The target is a putative HhH-GPD family protein from Actinomycetes, or possibly one domain of it: MPDWMPDGKLPDATTKQGAFLFLIGTILNQTISGELAWRGVARLATRLDLHPYVLQQRSVEDIEAALRRAPAIHPFAGAMARAIKAAADQVCQEYHGDARSLWRTAGSTTDLTARMTSFRQVGRHKAEVAVFLLAVVYGEWETAAPSHAEQICPALLTYLGV

The starting binder is an 81-residue miniprotein: GKVAEAERILRALREGLRDVQAGRLTLESKRTVPGVWPPDESDPNEFVVVTVPPEDYLDPDDLAEQLRILIRQAEEFLRRQ

The two are predicted to dock like this:
């Protein structure tokens, strides 16, 4: 397994590359189970080079094709490809290629949530799940009360062994 | 079997879409809508049931668009049968 995904389940968001893969997984965590979304990140990494500066040079169409290649990663491959491409662009342009800067330079949970929702296809629910995981799994954010993650958290935490 | 299950899911998807359009299913709703998604194109009789929780979406228009995608996927599965 790549060093940014040491147990094959959840990217190590404390690392530069794992942080970007964590952001991709946050984007994919829509409609399908969290387990499928996180395994989907690992599968996508076998199909594309997911370093932000490399991925930024890929077309949306190339990313969509990688998502649709059997076994398919996500039923909304077009929307996910656009969101993943936009995320690579934004990390390169605004965070110098290091997705950890998204939360390491945020001044508050409100600021971090706003930064998360500025990513294409990331709404308040996905942002709250991501902030929760950063806090309770990675220690990259201060602990906050669980919010809308309760519906997802028990199954996700079971999957992760936490 | 699988055809009958996909037909029931397609009906639920169409009802869900109508409910979103009428405001009966919103992002605050706890009700989920099932969908059909074939994870392996080499087996025309295989599919995975996915679940559409409304809170995952940006707004009602986003939810409606994604339900339309799942409707198309269920219709395509049934057409191949």
């Amino acid at each position: 397994m790549p060093d940014w995904m040491p147990d094959g389940k959840l990217p190590d968001a404390t690392t530069k590359q794992g942080a970007f893969l964590f952001l991709i997984g946050t984007i994919l965590n829509q409609t399908i189970s969290g387990e499928l979304a996180w395994r989907g990140v690992a599968r996508l990494a076998t199909r594309l080079d997911l370093h932000p500066y490399v991925l930024q040079q890929r077309s949306v169409e190339d990313i969509e094709a990688a998502l649709r290649r059997a076994p398919a990663i996500h039923p909304f491959a077009g929307a996910m490809a656009r969101a993943i491409k936009a995320a690579a662009d934004q990390v390169c342009q605004e965070y110098h290629g290091d997705a950890r800067s998204l939360w390491r330079t945020a001044g508050s949970t409100t600021d971090l949530t706003a930064r998360m929702t500025s990513f294409r296809q990331v709404g308040r629910h996905k942002a709250e799940v991501a902030v929760f995981l950063l806090a309770v799994v990675y220690g990259e954010w201060e602990t906050a009360a669980p919010s809308h993650a309760e519906q997802i958290c028990p199954a996700l935490l079971t999957y992760l062994g936490v | 079997g699988k055809v009958a299950e996909a037909e029931r899911i397609l009906r639920a998807l169409r009802e869900g879409l109508r409910d979103v359009q009428a405001g009966r299913l919103t992002l605050e709703s706890k009700r989920t809508v099932p969908g059909v998604w074939p994870p392996d194109e080499s087996d025309p009789n295989e599919f995975v049931v996915v679940t559409v929780p409304p809170e995952d979406y940006l707004d009602p228009d986003d939810l409606a668009e994604q339900l339309r995608i799942l409707i198309r996927q269920a219709e395509e599965f049934l057409r191949r049968q």

The target site is made mostly of loops, which carry Gln30, Thr31, Ile32, Pro71, Ala72, His74, Pro75, Phe76, Arg120 and Gln121. Helices contribute Leu36, Ala79, His125 and Lys126. All structures and binding changes here come from computer prediction, and none is a laboratory measurement.

Each round mutates the reference, meaning the best design so far, and is judged against it. The starting binder is the first reference.

Q: With glutamine in place of the binder's Trp37, is the predicted binding tighter or looser?

A: Looser. Trp37, on the first strand, lies against the target's Ile32, Ala72, Ile73, His74 and Pro75, whereas the variant has no reliable pose. A slim, polar glutamine probably cannot cover this largely nonpolar patch as the broad indole ring does. Trp37 stays.

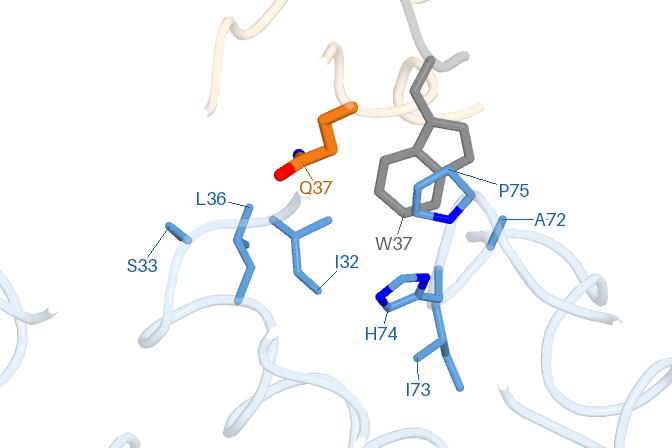
Glutamine in place of binder Trp37 near target Ile32, Ala72, His74 and Pro75, with the old side chain gray, the new one orange and target residues blue. These views use one predicted model apiece and draw its polar contacts as dashes; a bond that most other predictions lack is treated as absent in the text.

Q: Is complex formation predicted to be favoured or disfavoured by isoleucine in place of the binder's Gln66 and arginine in place of its Leu70?

A: Disfavoured. Both original residues sit on the second helix and rest against the target's Phe76. The variant cannot be placed with confidence. Trading leucine for a charged side chain may spoil the nonpolar contact, but isoleucine could also be responsible. Neither is kept.

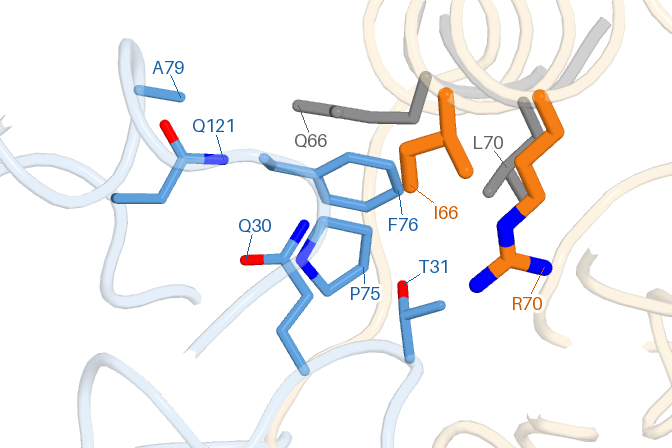
Isoleucine and arginine in place of binder Gln66 and Leu70, overlaid on the reference pose near target Pro75 and Phe76.

Q: Would tyrosine in place of the binder's Val50 and glutamate in place of its Leu58 make a stronger or weaker predicted binder?

A: Weaker. In the reference, Val50 on the second strand meets the target's Thr31, and Leu58 in a loop meets the target's Gln121. The variant's pose is uncertain. Tyrosine may crowd a spot suited to valine, or glutamate may be costly to shield from water. The reference stands.

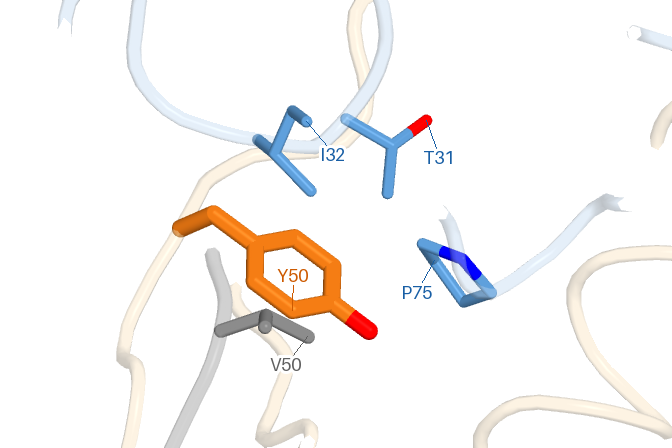
Tyrosine in place of binder Val50, with target Thr31, Ile32 and Pro75.

Q: Given isoleucine in place of Thr51 and tyrosine in place of Glu55, is the binder expected to hold more tightly or more loosely?

A: More tightly. On the second strand, Thr51 only grazes the target's Thr31, while Ile51 makes a backbone-to-backbone hydrogen bond with it. In the following loop, Tyr55 packs against the target's His125, which glutamate hardly reaches. The binder's Gln66 also gains a hydrogen bond to the target's Gln30.

Isoleucine may steady the strand, and an aromatic ring is a natural partner for histidine, though their contributions cannot be separated. Both enter the reference.

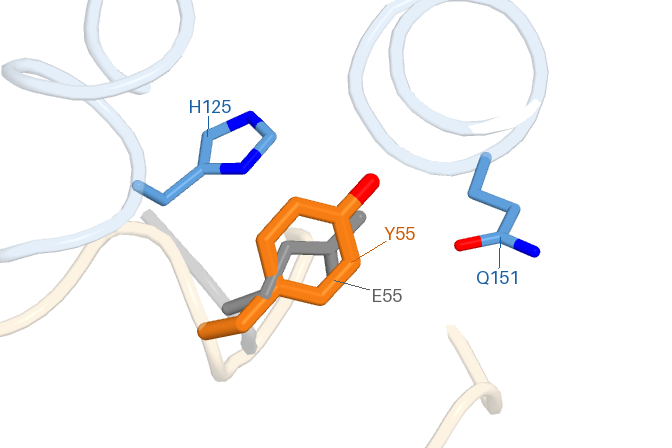
Tyrosine in place of binder Glu55, with target His125 and Gln151.

Q: Do glycine in place of the binder's Trp37 and phenylalanine in place of its Gln66 favour or disfavour the modelled complex?

A: They strongly disfavour it, and no dependable pose emerges. Glycine leaves no side chain to cover the target's Ile32 and Ala72 to Pro75. Phenylalanine cannot make Gln66's side-chain hydrogen bond to the target's Gln30. The first round makes losing tryptophan a likely cause, although phenylalanine may add to the cost. Both are discarded.

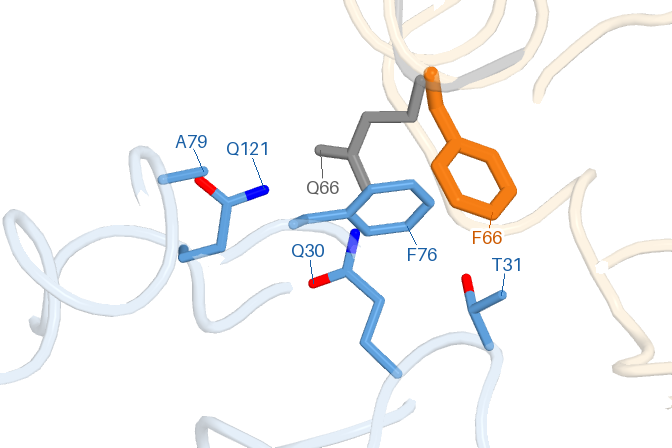
Phenylalanine in place of binder Gln66, overlaid on the reference pose near target Gln30, Thr31 and Phe76.

Q: With asparagine in place of the binder's Gln73, would you expect stronger or weaker binding?

A: Weaker, by prediction. From the second helix, Gln73 hydrogen-bonds to the backbone of the target's Pro75, but Asn73 only brushes that residue. Asparagine has the same amide on a chain one carbon shorter, so it probably lacks the reach. Gln73 stays.

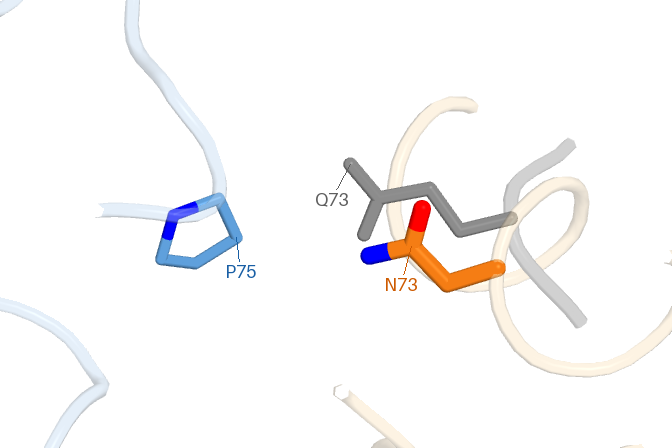
Asparagine in place of binder Gln73, beside target Pro75.

Q: Is predicted binding tighter or looser with glutamine in place of the binder's Val50 and methionine in place of its Gln73?

A: Much looser, with no trustworthy pose. Val50 now nestles against the target's Thr31 and Ile32, where a longer, polar side chain may fit poorly. Methionine has glutamine's reach but no amide to bond with the backbone of the target's Pro75. Either mutation could account for the drop, and neither is retained.

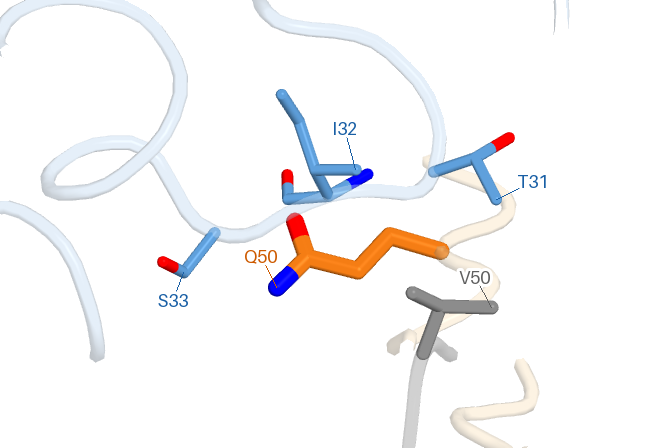
Glutamine in place of binder Val50, overlaid on the reference pose near target Thr31, Ile32 and Ser33.

Q: Is association predicted to be favoured or disfavoured by alanine in place of the binder's Val52 and isoleucine in place of its Leu70?

A: Heavily disfavoured. Val52, on the second strand, scarcely meets the target's Thr31, and Leu70 leans on the target's Phe76. The variant lacks a reliable pose, so contacts cannot explain why such mild mutations cost so much. Alanine may weaken the binder's own packing, or isoleucine's branching may suit the helix less well. The reference is unchanged.

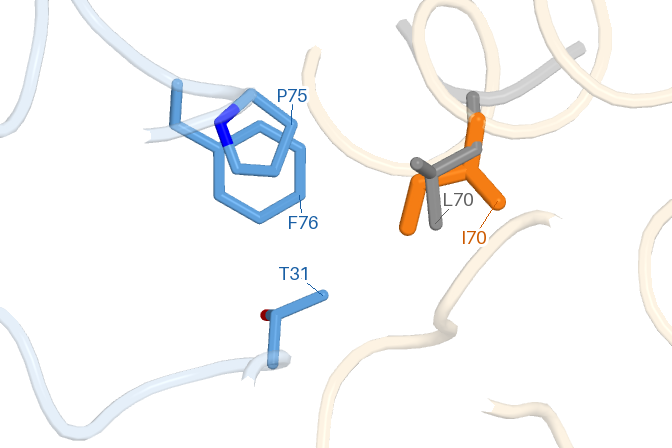
Isoleucine in place of binder Leu70, with target Thr31, Pro75 and Phe76.

Q: Would phenylalanine in place of the binder's Tyr57 and glycine in place of its Gln66 strengthen or weaken the predicted binding?

A: Strengthen it. In its loop, Tyr57 contacts the target's Gln30 and Phe76 and hydrogen-bonds to Thr31, whereas Phe57 keeps only the Phe76 contact. Gly66 gives up the bond to the target's Gln30 and hardly touches Phe76.

These losses do not explain the gain. Perhaps trimming the side chains eases crowding or avoids burying polar groups. Both mutations are carried forward.

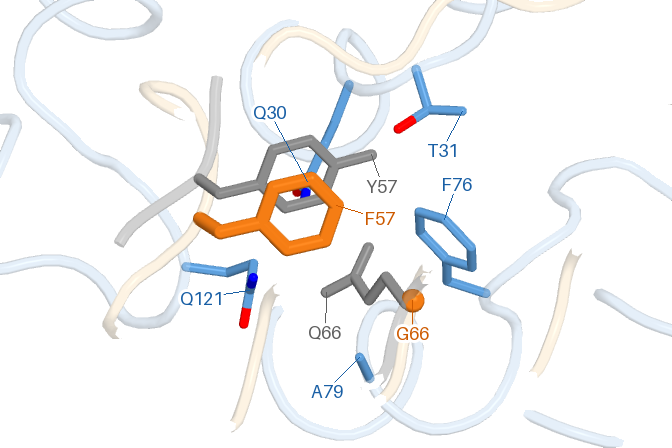
Phenylalanine and glycine in place of binder Tyr57 and Gln66, with target Gln30, Thr31 and Phe76.

Q: With isoleucine in place of the binder's Val52 and arginine in place of its Phe57, is the modelled binding tighter or looser?

A: Looser, and the binder shifts on the target. Arg57 leaves the target's Phe76 and makes a backbone hydrogen bond with its Gln121. The binder's Ile52 and Leu58 now meet Phe76, while its Asp62 contacts the target's Ala79 and forms a salt bridge with Arg82.

However, the binder's Leu58 and Asp62 both lose the target's Gln121, and its Pro39 loses a backbone bond to the target's Ala72. The new contacts apparently fail to repay those losses, so the pair is dropped.

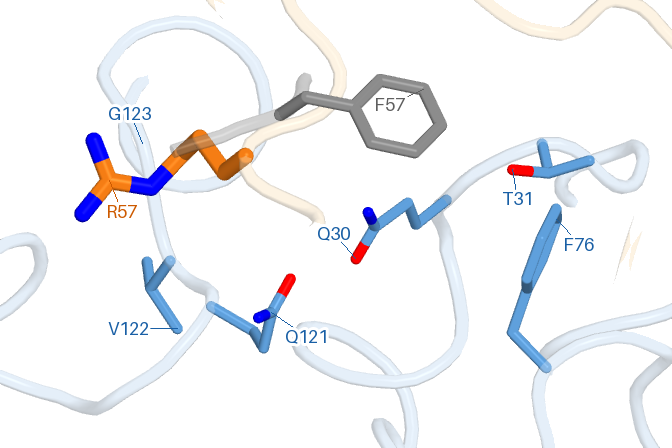
Arginine in place of binder Phe57, with target Gln30, Thr31, Phe76 and Gln121.

Q: Do isoleucine in place of the binder's Val48 and tyrosine in place of its Asp56 favour or disfavour the predicted complex?

A: They disfavour it sharply. Val48, on the second strand, is in only faint contact with the target's Leu36, while the loop residue Asp56 sits against the target's Gln30. The variant's placement is unreliable. A bulky ring might disturb that loop, but the larger strand residue cannot be excluded as a cause. Neither is adopted.

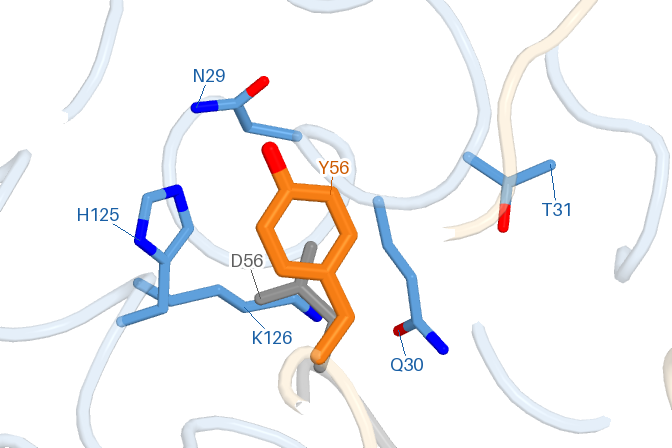
Tyrosine in place of binder Asp56, overlaid on the reference pose near target Asn29, Gln30 and Thr31.

Q: Does glutamine in place of Asp62 give a stronger or weaker binder in the prediction?

A: Stronger. Both side chains hydrogen-bond from the second helix to the target's Gln121. With glutamine, the binder's Asp56 also gains a backbone bond to Gln121, and its Asp40 meets the target's Pro71. The longer, neutral amide may keep the original bond while letting the neighbouring loop settle better. Gln62 joins the reference.

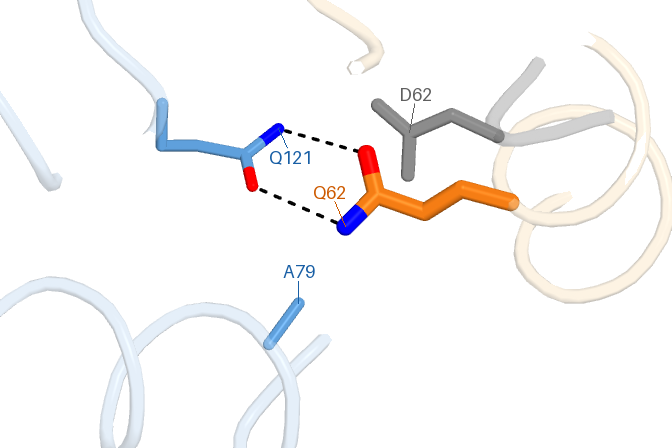
Glutamine in place of binder Asp62, with target Ala79 and Gln121.

Q: Is lysine in place of the binder's Pro53 expected to tighten or loosen binding?

A: Tighten it. This loop proline has no lasting contact with the target, and lysine only skims the target's His125. The binder's Asp40 even loses the target's Pro71, so the contacts offer little explanation. Removing proline's backbone constraint may help the loop adjust. Lys53 is kept.

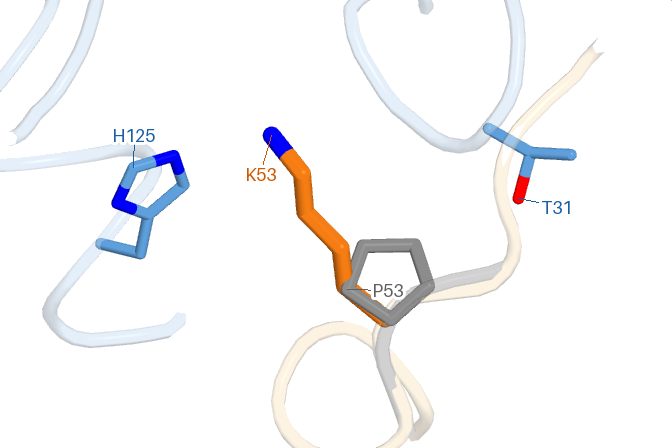
Lysine in place of binder Pro53, with target Thr31 and His125.

Q: Is complex formation predicted to be favoured or disfavoured by aspartate in place of the binder's Gln62 and tryptophan in place of its Gly66?

A: Disfavoured. Unlike glycine, Trp66 spreads over the target's Gln30, Thr31, His74, Phe76 and Met80, and the binder's Leu58 gains the target's Gly123. Yet the binder's Asp62 and Asp56 make no steady bond to the target's Gln121, and its Phe57 loses the target's Phe76.

The large ring may displace useful contacts, but aspartate also reverses an earlier gain, so tryptophan cannot be judged alone. The reference stands.

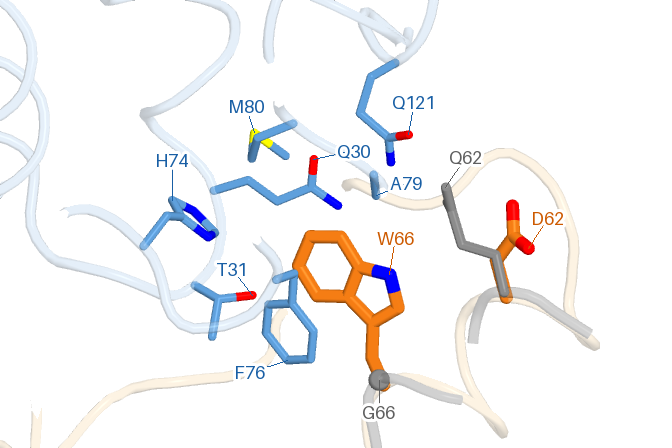
Tryptophan and aspartate in place of binder Gly66 and Gln62, with target Gln30, Phe76, Met80 and Gln121.

Q: With lysine in place of the binder's Trp37 and serine in place of its Asp56, would you call the predicted binding stronger or weaker?

A: Far weaker. Lys37 hydrogen-bonds to the backbone of the target's Ala72 but loses tryptophan's packing on Ile32, Ala72, His74 and Pro75. Ser56 keeps the backbone bond to the target's Gln30 but loses the packing there and the bond to Gln121. The binder's Gln73 does gain packing on the target's Pro75.

As before, losing the indole is a likely cause, though serine may contribute. Both are rejected.

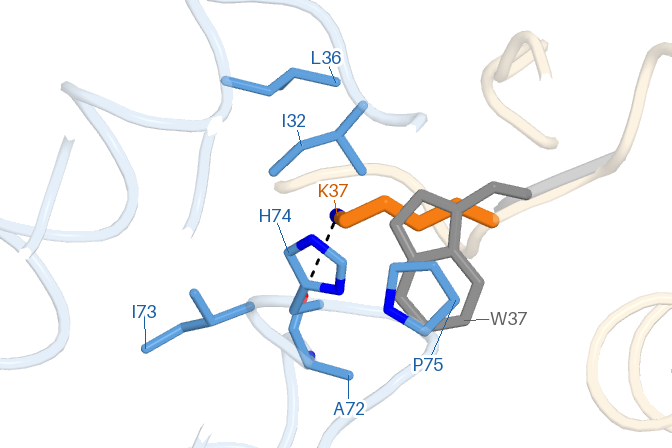
Lysine in place of binder Trp37, with target Ile32, Ala72, His74 and Pro75.

Q: Relative to the reference, do glutamine in place of the binder's Tyr55 and tyrosine in place of its Phe57 give tighter or looser predicted binding?

A: Looser. Gln55 still meets the target's His125, and Tyr57 keeps the target's Phe76 while regaining the hydrogen bond to Thr31. The binder's Pro39 gains the target's Ala72, but its Asp56 loses the backbone bond to the target's Gln121. That loss, or poorer packing without the ring at position 55, may outweigh the additions. Neither mutation is kept.

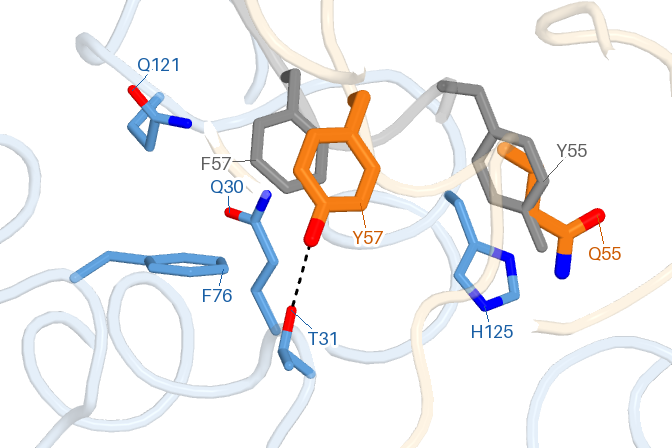
Tyrosine and glutamine in place of binder Phe57 and Tyr55, with target Thr31, Phe76 and His125.

The best design overall carries Ile51, Lys53, Tyr55, Phe57, Gln62 and Gly66. It has a confidently modelled interface and is predicted to bind far better than the starting binder.

Its sequence is: GKVAEAERILRALREGLRDVQAGRLTLESKRTVPGVWPPDESDPNEFVVVIVKPYDFLDPDQLAEGLRILIRQAEEFLRRQ

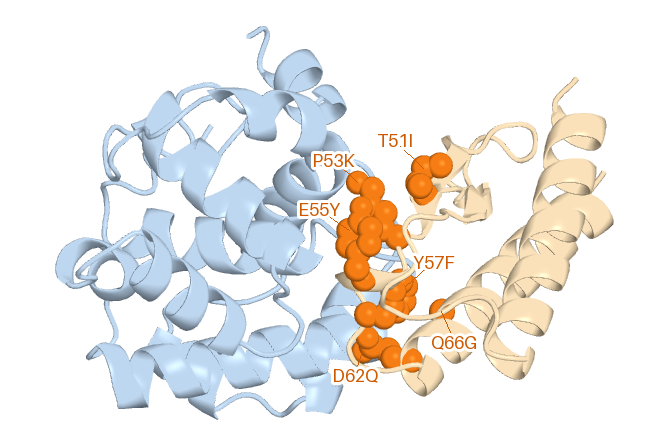
The whole final complex, with the target pale blue, the binder pale orange and side chains that differ from the start shown as orange spheres.

The predictions favour a broad aromatic side chain, the binder's Trp37, over the target's Ile32, Ala72, His74 and Pro75. They also favour nonpolar cover for the target's Phe76, supplied by the binder's Phe57, Ile69 and Leu70. Along the second strand, compact Val50 fits against the target's Thr31 and Ile32, while Ile51 bonds to Thr31 through the backbone.

On the polar side, the preferred design holds the target's Gln30 and Gln121 through backbone bonds at binder Asp56. It adds a neutral amide at position 62 for Gln121 and a ring at 55 for the target's His125. Lysine is favoured over proline at binder position 53, and glutamine over asparagine at 73, although neither is a main contact in the final complex.

The predictions argue against replacing the binder's Trp37 with a small or polar residue. They also suggest caution about altering its Val50, Asp56 or Leu70, or filling position 66 with a large hydrophobic group, though those mutations are only tested in pairs. Above all, they discourage adding contacts at the expense of those already made with the target's Phe76 and Gln121.